Client: The target is a CBS domain-containing protein from Chloroflexota: MKLELVKNWMTHDVITITPETTLPEAHKLMADYRIRRLPVVKNGHLVGIVTRGDIRGAEASDATSLSVWELNYLLSNLKIKEIMTHHPIVISQEANIDEAAQLMLENKISGLPVVDYHGELVGIITESDIFRIVVQAWREVSADNVM

The starting antibody Fv, numbered sequentially along each chain, is: VH: EVQLVQSGPELKKPGASVKVSCKASGYTFTDYKLNWVRQAPGQGLEWMGWIRADTGEPTYADDFKGRFVFSLDTSVSTAYLQISSLKAEDTAVYYCERGGDADNWGQGTLVTVSS VL: DIQVTQSPSSLSASVGDRVTITCITSTDEYYILNWYQQKPGKVPKLLISGATTLQPGVPSRFSGSGSGTDFTLTISSLQPEDVATYYCLQTNPDAYTFGQGTKVEIK

Predicted complex (target, then binder):
């Protein structure tokens, strides 16, 4: 097995939001880009993460006794900083992939924001990235055997 | 290898200006911001701010808003710190430091301000 | 306004002693707390990132602990080469803040 660094397999161009992004804006971004999680960034630094489940949970909790107009007003003004995970589990871009996989397994999460040692967001790595590494490793073994 | 090489020591009179350079090599300059850190003689480290190498946009610590200007020239992978209206209390070593995946500091530039 | 209070400002200890340095921050809304070592006449060196992560090449006698607003750097058995000034750094999205430093000397 070849040790690989997170920075070599992470997605570098991450779609992000700010703490001041509204819930409808975040929901629309997730729908438009077909993504399930958004890192929340302030001045380049990772300050939180929000998932599609977080958004759906927040929408459900507000829906009970309000008129349609009152509900729309509240949701339109609800900011991501009020519902986001404030201290997400992260990984260094210099970490090995096996460490990323272990964090995902131990914490039952499918993606990790990748940060530098100052806490700036530099990427995201997912279970799909782990699977791409595995597929590439099997292709290299297969290519060596085909000869 | 990553290197940050700063300009040499400066001796200035009060009221003058100085421009310290920090030339980067060994990495893609626009991928990382550069921090500036001050250390007066016998004193602790002070974060002055950063400049984003991808946009050229500076952020200054509160105590460094005014006479301190960060800039860069991406064509030569170099960041600059300019200090105007120099005061005796500006006498210090000035470091550039790359954020990111490694701990990289320039060697420091001593700026001495004396009458 | 973010403040980082580091203590003690200096200490003197014997070789082999356990040394602790603390940083207390005015907010828990930072993302990363780091520890740096600066030997006389040298540039600062990152020892510990993210409160607890020991950097490559740093001796295992160094360790970091803490969370929230209270953080500790520990040297389990002080050695002569550990004479230096130690700084914590809190990296917040709006500003980075160094502690004032702790000068460590050998008796």
């Amino acid at each position: 097995m070849k040790l690989e660094l997170v920075k070599n397999w992470m997605t570098h161009d991450v779609i992000t939001i700010t703490p001041e992004t509204t819930l409808p804006e975040a929901h629309k971004l997730m729908a438009d880009y077909r993504i399930r999680r958004l890192p929340v960034v302030k001045n380049g630094h990772l300050v939180g993460i929000v998932t599609r489940g977080d958004i759906r949970g927040a929408e459900a909790s507000d829906a009970t006794s309000l008129s349609v107009w009152e509900l729309n007003y509240l949701l339109s003004n609800l900011k991501i900083k009020e519902i986001m995970t404030h201290h997400p589990i992260v990984i260094s871009q210099e970490a090995n992939i096996d460490e990323a996989a272990q964090l995902m397994l131990e914490n039952k999460i499918s993606g990790l924001p990748v940060v530098d040692y100052h806490g700036e967001l530099v990427g995201i790595i997912t279970e799909s990235d782990i699977f791409r590494i595995v597929v590439q490793a099997w292709r290299e073994v297969s290519a060596d055997n085909v000869m | 290898e990553v290197q940050l090489v700063q300009s040499g020591p400066e001796l200035k009179k009060p009221g003058a200006s100085v421009k310290v350079s920090c030339k980067a090599s060994g990495y893609t300059f626009t991928d990382y911001k550069l921090n500036w850190v001050r250390q007066a003689p016998g004193q602790g480290l002070e974060w002055m701010g950063w400049i984003r190498a991808d946009t050229g946009e500076p952020t200054y610590a509160d105590d460094f808003k005014g006479r301190f200007v960060f800039s860069l020239d991406t064509s030569v992978s170099t960041a600059y710190l300019q200090i105007s209206s120099l005061k005796a209390e500006d006498t210090a070593v000035y470091y550039c430091e790359r954020g990111g995946d490694a701990d990289n500091w320039g060697q420091g530039t001593l700026v001495t301000v004396s009458s | 306004d973010i403040q980082v209070t580091q203590s003690p400002s200096s200490l003197s200890a014997s070789v082999g002693d356990r040394v602790t340095i603390t940083c207390i921050t005015s907010t828990d809304e930072y993302y990363i707390l780091n520890w740096y070592q600066q030997k006389p006449g040298k540039v600062p060196k990152l020892l510990i990132s993210g409160a607890t992560t020991l950097q490559p090449g740093v001796p295992s006698r160094f360790s970091g602990s803490g969370s929230g607003t209270d953080f500790t750097l520990t040297i389990s058995s002080l050695q002569p080469e550990d004479v230096a000034t130690y700084y914590c750094l809190q990296t917040n999205p709006d500003a980075y803040t160094f502690g004032q430093g702790t000068k460590v000397e050998i008796k």

Consultant: All structures and outcomes here are computed predictions, not experimental measurements.

Client: Would you estimate that heavy E97N with light I32L strengthens, weakens or preserves binding?

Consultant: Weakens, by this estimate, so the start remains the working design. There, heavy E97 hydrogen-bonds to target Y117, and light I32 rests against target H118 and G119. The variant cannot be placed reliably, so neither edit can be singled out.

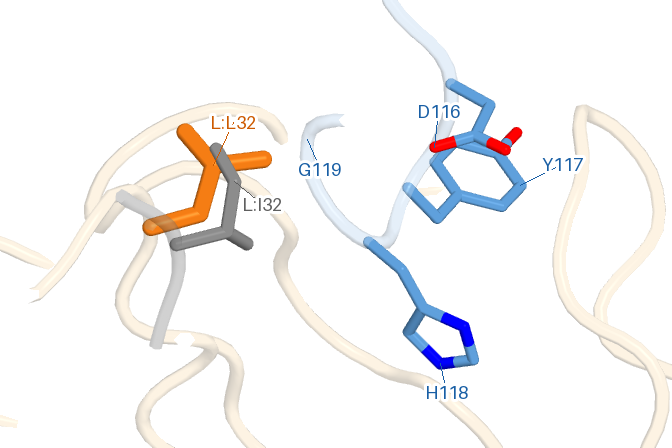
Light I32L beside target D116 through G119, with the old side chain gray, the new one orange and target residues blue. The close-ups each come from a single predicted structure, whose polar contacts are dashed; the description keeps to bonds found in a majority of the models.

Client: What happens to affinity with heavy D101Y, light T91H and light N92L?

Consultant: Predicted affinity falls sharply. Heavy D101 normally forms a salt bridge with target K7, light T91 hydrogen-bonds to the backbone of target H118, and light N92 grazes target H45. Lost charge or crowding could be responsible, but the new arrangement is uncertain.

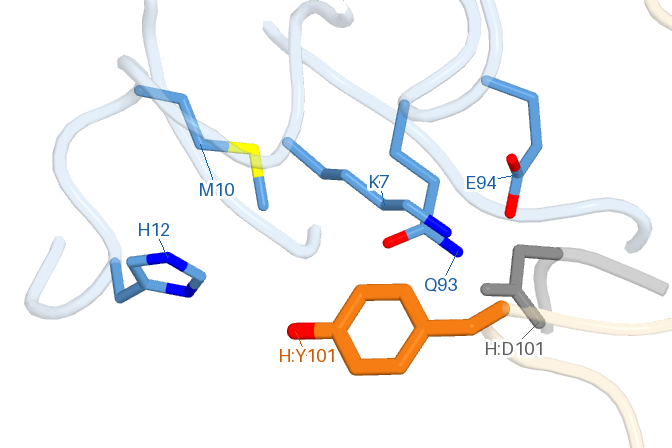
Heavy D101Y near target K7, Q93 and E94.

Client: Is light P93A an improvement over the working design?

Consultant: Yes, a predicted improvement, and it carries forward. Alanine gives up proline's contact with target V47 but still meets K42 and H45 and keeps the backbone hydrogen bond to N43. Light D28 gains a backbone hydrogen bond to target H87, and light Y30 reaches target L46. Removing the rigid ring may let neighboring loops settle better.

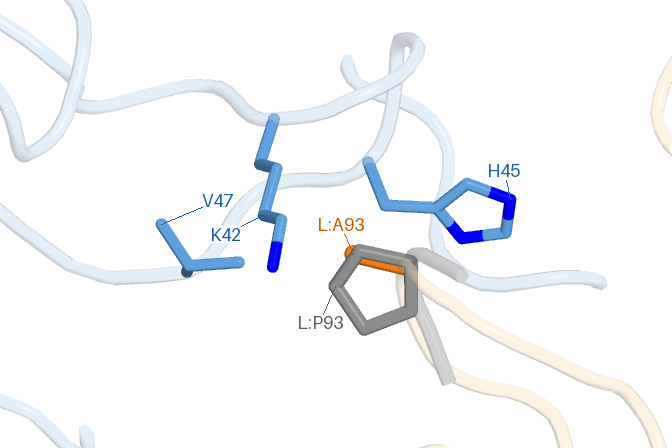
Light P93A with target K42, H45 and V47.

Client: Rate heavy G99Y with light N92D and Y96F as positive, negative or null for affinity.

Consultant: Strongly negative, by prediction. Light Y96 lies against target H45 and H118 and hydrogen-bonds to H45, a bond phenylalanine's side chain cannot make. Heavy G99 skims target Y117 and H118, and light N92 skims H45. Without a dependable model of the variant, the cause stays open.

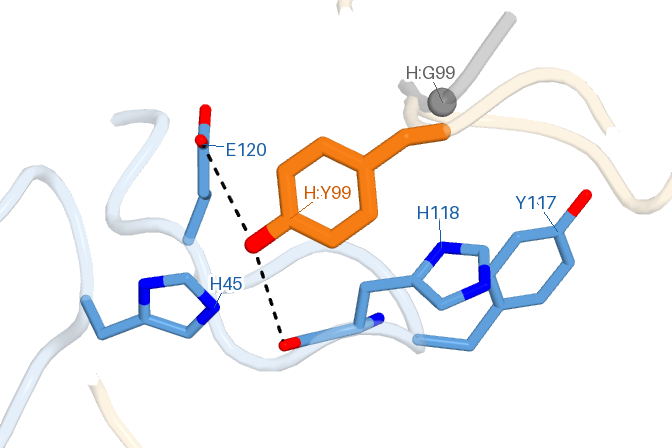
Heavy G99Y near target H45, Y117, H118 and E120.

Client: Does light N34A strengthen, weaken or preserve binding?

Consultant: Weakens, by this estimate. Asparagine hydrogen-bonds to the backbone of target Y117, while alanine makes no lasting contact. Heavy D101 also loses its packing against target Q93. Light S49 now touches target Y117, apparently without compensating.

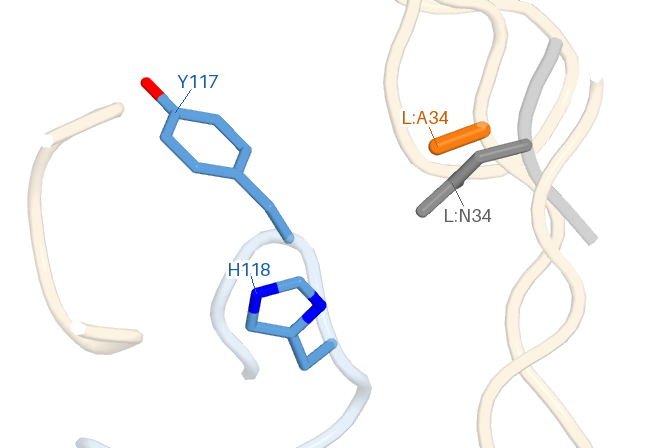
Light N34A beside target Y117 and H118.

Client: How does affinity respond to heavy E97M and D101Y with light I32L?

Consultant: It is predicted to fall steeply. The edits remove the carboxylates through which heavy E97 hydrogen-bonds to target Y117 and H118 and heavy D101 pairs with target K7. They also reshape light I32, beside target H118 and G119. The polar losses are plausible causes, though no trustworthy structure emerges.

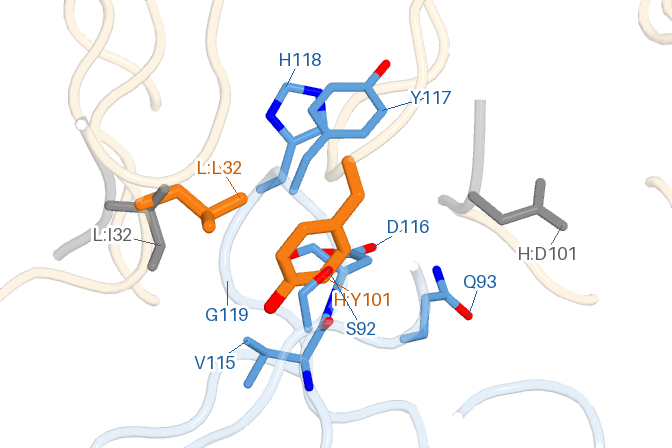
Heavy D101Y and light I32L laid onto the earlier design's pose, near target Q93 and V115 through G119.

Client: Does light N34Q improve on the working design?

Consultant: No, it's a predicted step backward. Glutamine keeps the hydrogen bond to the backbone of target Y117, but heavy R98 loses its own backbone bond to that residue, and heavy D101 comes away from target Q93. The longer side chain may nudge the heavy loop aside. Taken with the alanine result, this suggests both the amide and its reach matter.

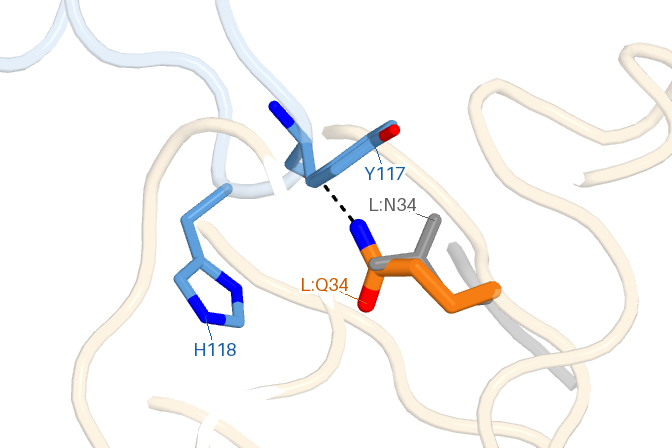
Light N34Q beside target Y117 and H118.

Client: Is light T91V with light A93P positive, negative or null for affinity?

Consultant: Very negative, the prediction says. Valine lacks the hydroxyl that light T91 offers the backbone of target H118, and proline restores the less favored residue beside target K42 and H45. Both could contribute, but the variant's placement is unresolved.

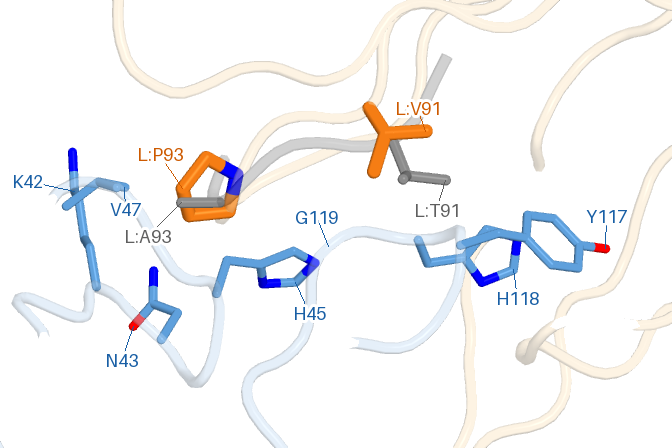
Light A93P and T91V with target K42, N43, H45 and H118.

Client: What is your estimate for binding with heavy D103E and light I32F?

Consultant: It strengthens, by this estimate, and both edits join the working design. Heavy E103 packs against target Y117, which the shorter aspartate hardly reaches. Light F32 keeps target G119 and trades H118 for V90 and V115, hydrophobic partners that suit an aromatic ring. Backbone hydrogen bonds from heavy A102 to target Y117 and light D28 to target H87 disappear. Better packing may outweigh those losses, but the credit cannot be divided.

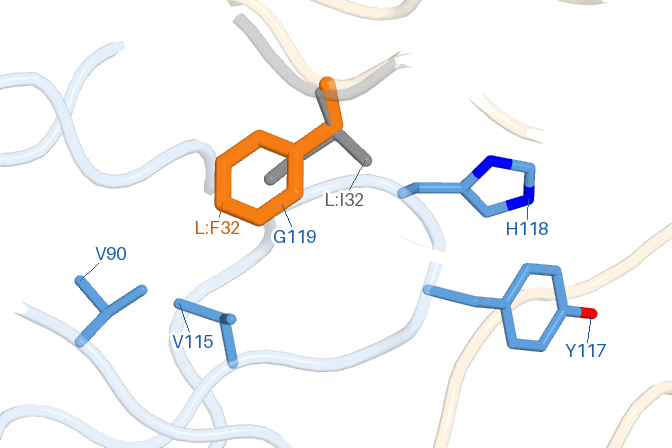
Light I32F with target V90, V115, H118 and G119.

Client: What happens to affinity when light T53R is introduced?

Consultant: Predicted affinity rises, and the edit is kept. Threonine has no stable contact, whereas arginine stretches along target S92 and A95 and forms a salt bridge with E99 on a helix. Its length and positive charge seem to extend the interface.

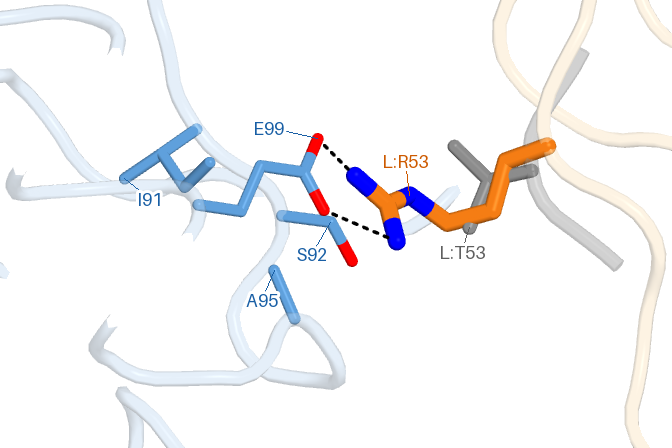
Light T53R with target S92, A95 and E99.

Client: Are heavy R52L and N104I with light Y96T an improvement?

Consultant: No, a large predicted step backward. Heavy R52 only brushes target N43 and G44, as heavy N104 does target Y117. Light Y96 is more engaged, with its ring against target H45 and H118 and a hydrogen bond to H45. Threonine probably cannot replace that, but the edits come together and yield no reliable complex.

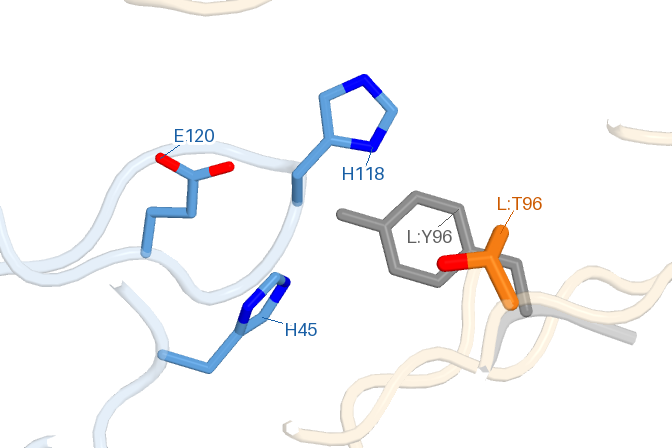
Light Y96T near target H45, H118 and E120.

Client: How would you rate light D28L with light D94Q for affinity?

Consultant: Strongly negative, as computed. Light D94's salt bridge with target K42 dwindles to a faint touch from neutral glutamine. Light L28 loses aspartate's marginal contact with target H87, and light Y30 comes off target P88. The missing charge pair is a likely contributor, though it is not isolated.

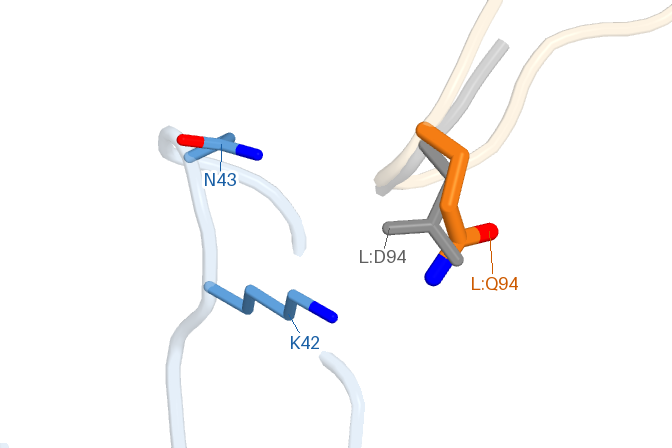
Light D94Q beside target K42 and N43.

Client: Would light E29D strengthen, weaken or preserve binding?

Consultant: Weaken it, by this estimate. Both acids merely graze target H87, so the contacts don't explain the result.

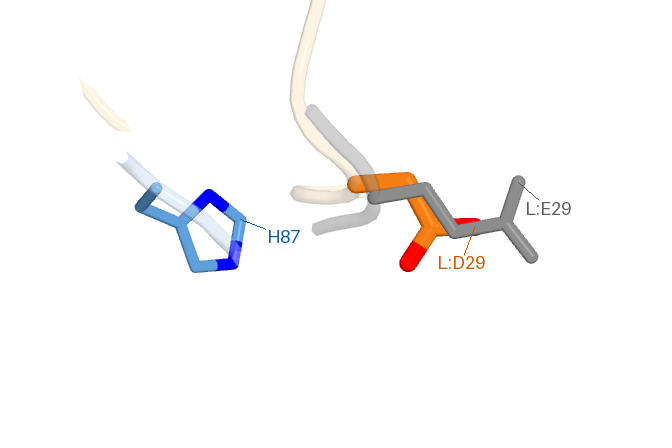
Light E29D beside target H87.

Client: Where does affinity go with heavy R52T and G99Y?

Consultant: Far down, in the prediction. Heavy T52 loses arginine's slight contact with target N43 and G44. Heavy Y99 does more than glycine, hydrogen-bonding to target Q93 and pressing against Q93, D116 and Y117. However, the backbone bonds from heavy R98 to target Y117 and heavy G100 to target D116 vanish. The bulky ring may gain its contacts by displacing the loop.

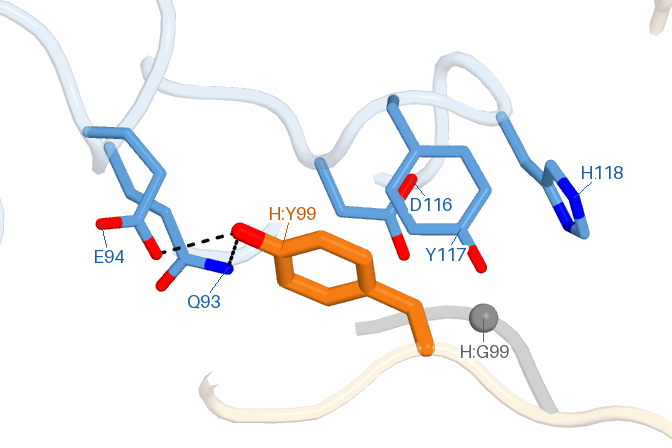
Heavy G99Y with target Q93, D116 and Y117.

Client: Is light A93M better than the working design?

Consultant: No, it's predicted to be much worse. Alanine fits against target K42 and H45, with its backbone bonded to N43, while the methionine variant finds no convincing placement. Since alanine also beats proline, this site appears to prefer a small residue without a ring.

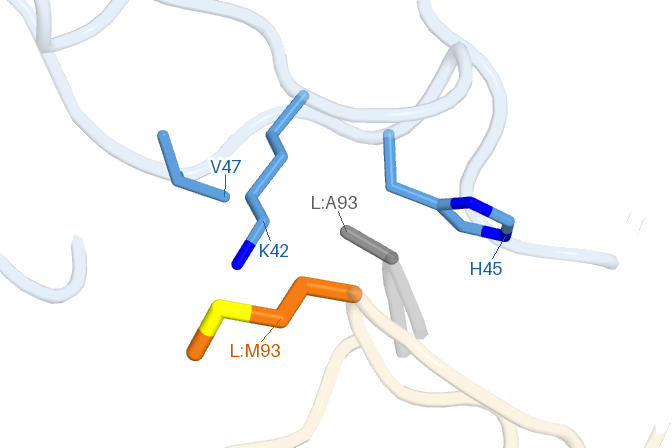
Light A93M near target K42, H45 and V47.

Client: Rate heavy D31K and A53P with light Y30F for affinity.

Consultant: Positive, by prediction, and all three are kept. Light F30 retains tyrosine's packing against target H87 and P88 and adds L46 and V47, while light D28 regains its backbone bond to target H87. Dropping the hydroxyl may suit this largely nonpolar patch. Neither heavy position holds a target contact before or after, though indirect contributions remain possible.

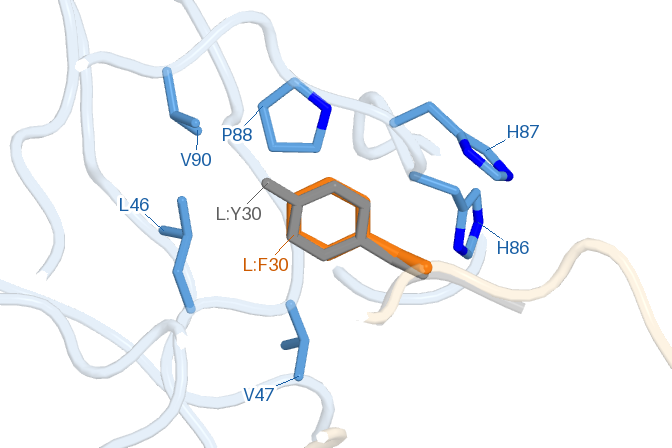
Light Y30F with target L46, V47, H87 and P88.

Client: Which design is best overall?

Consultant: The one carrying heavy D31K, A53P and D103E with light Y30F, I32F, T53R and P93A. It is predicted to bind far better than the start, with a confidently modelled interface: VH: EVQLVQSGPELKKPGASVKVSCKASGYTFTKYKLNWVRQAPGQGLEWMGWIRPDTGEPTYADDFKGRFVFSLDTSVSTAYLQISSLKAEDTAVYYCERGGDAENWGQGTLVTVSS VL: DIQVTQSPSSLSASVGDRVTITCITSTDEFYFLNWYQQKPGKVPKLLISGATRLQPGVPSRFSGSGSGTDFTLTISSLQPEDVATYYCLQTNADAYTFGQGTKVEIK

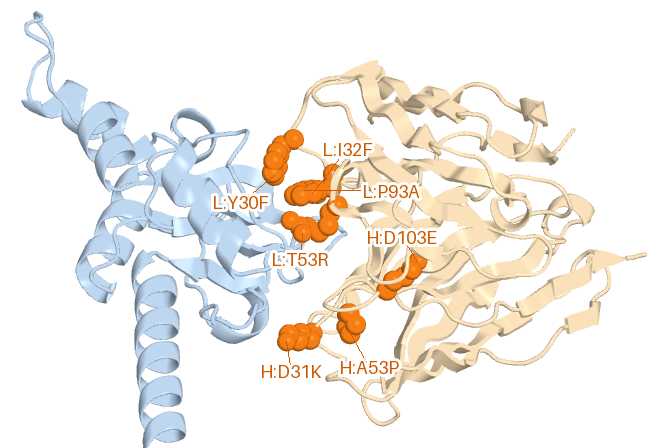
The final complex, with the target pale blue, the binder pale orange and side chains that differ from the start as orange spheres.

Client: What does this target want from a binder?

Consultant: The predictions favor a network of hydrogen bonds around the target's D116, Y117 and H118 loop, supplied by heavy E97, light N34, light T91 and the backbones of heavy R98 and G100. Heavy E103 and light L46, S49 and Y96 pack around it.

Further out, they favor phenylalanines at light 30 and 32 against nonpolar patches, and a small alanine at light 93. Complementary charges complete the interface: light R53 with target E99, light D94 with target K42, and heavy K33 with target E120.

They disfavor shortening or lengthening light N34, methionine or proline at light 93, and aspartate at light 29. Tyrosine at heavy 99 or 101 and replacements of heavy E97 or light T91, D94 or Y96 also look risky, although that evidence comes only from combined edits.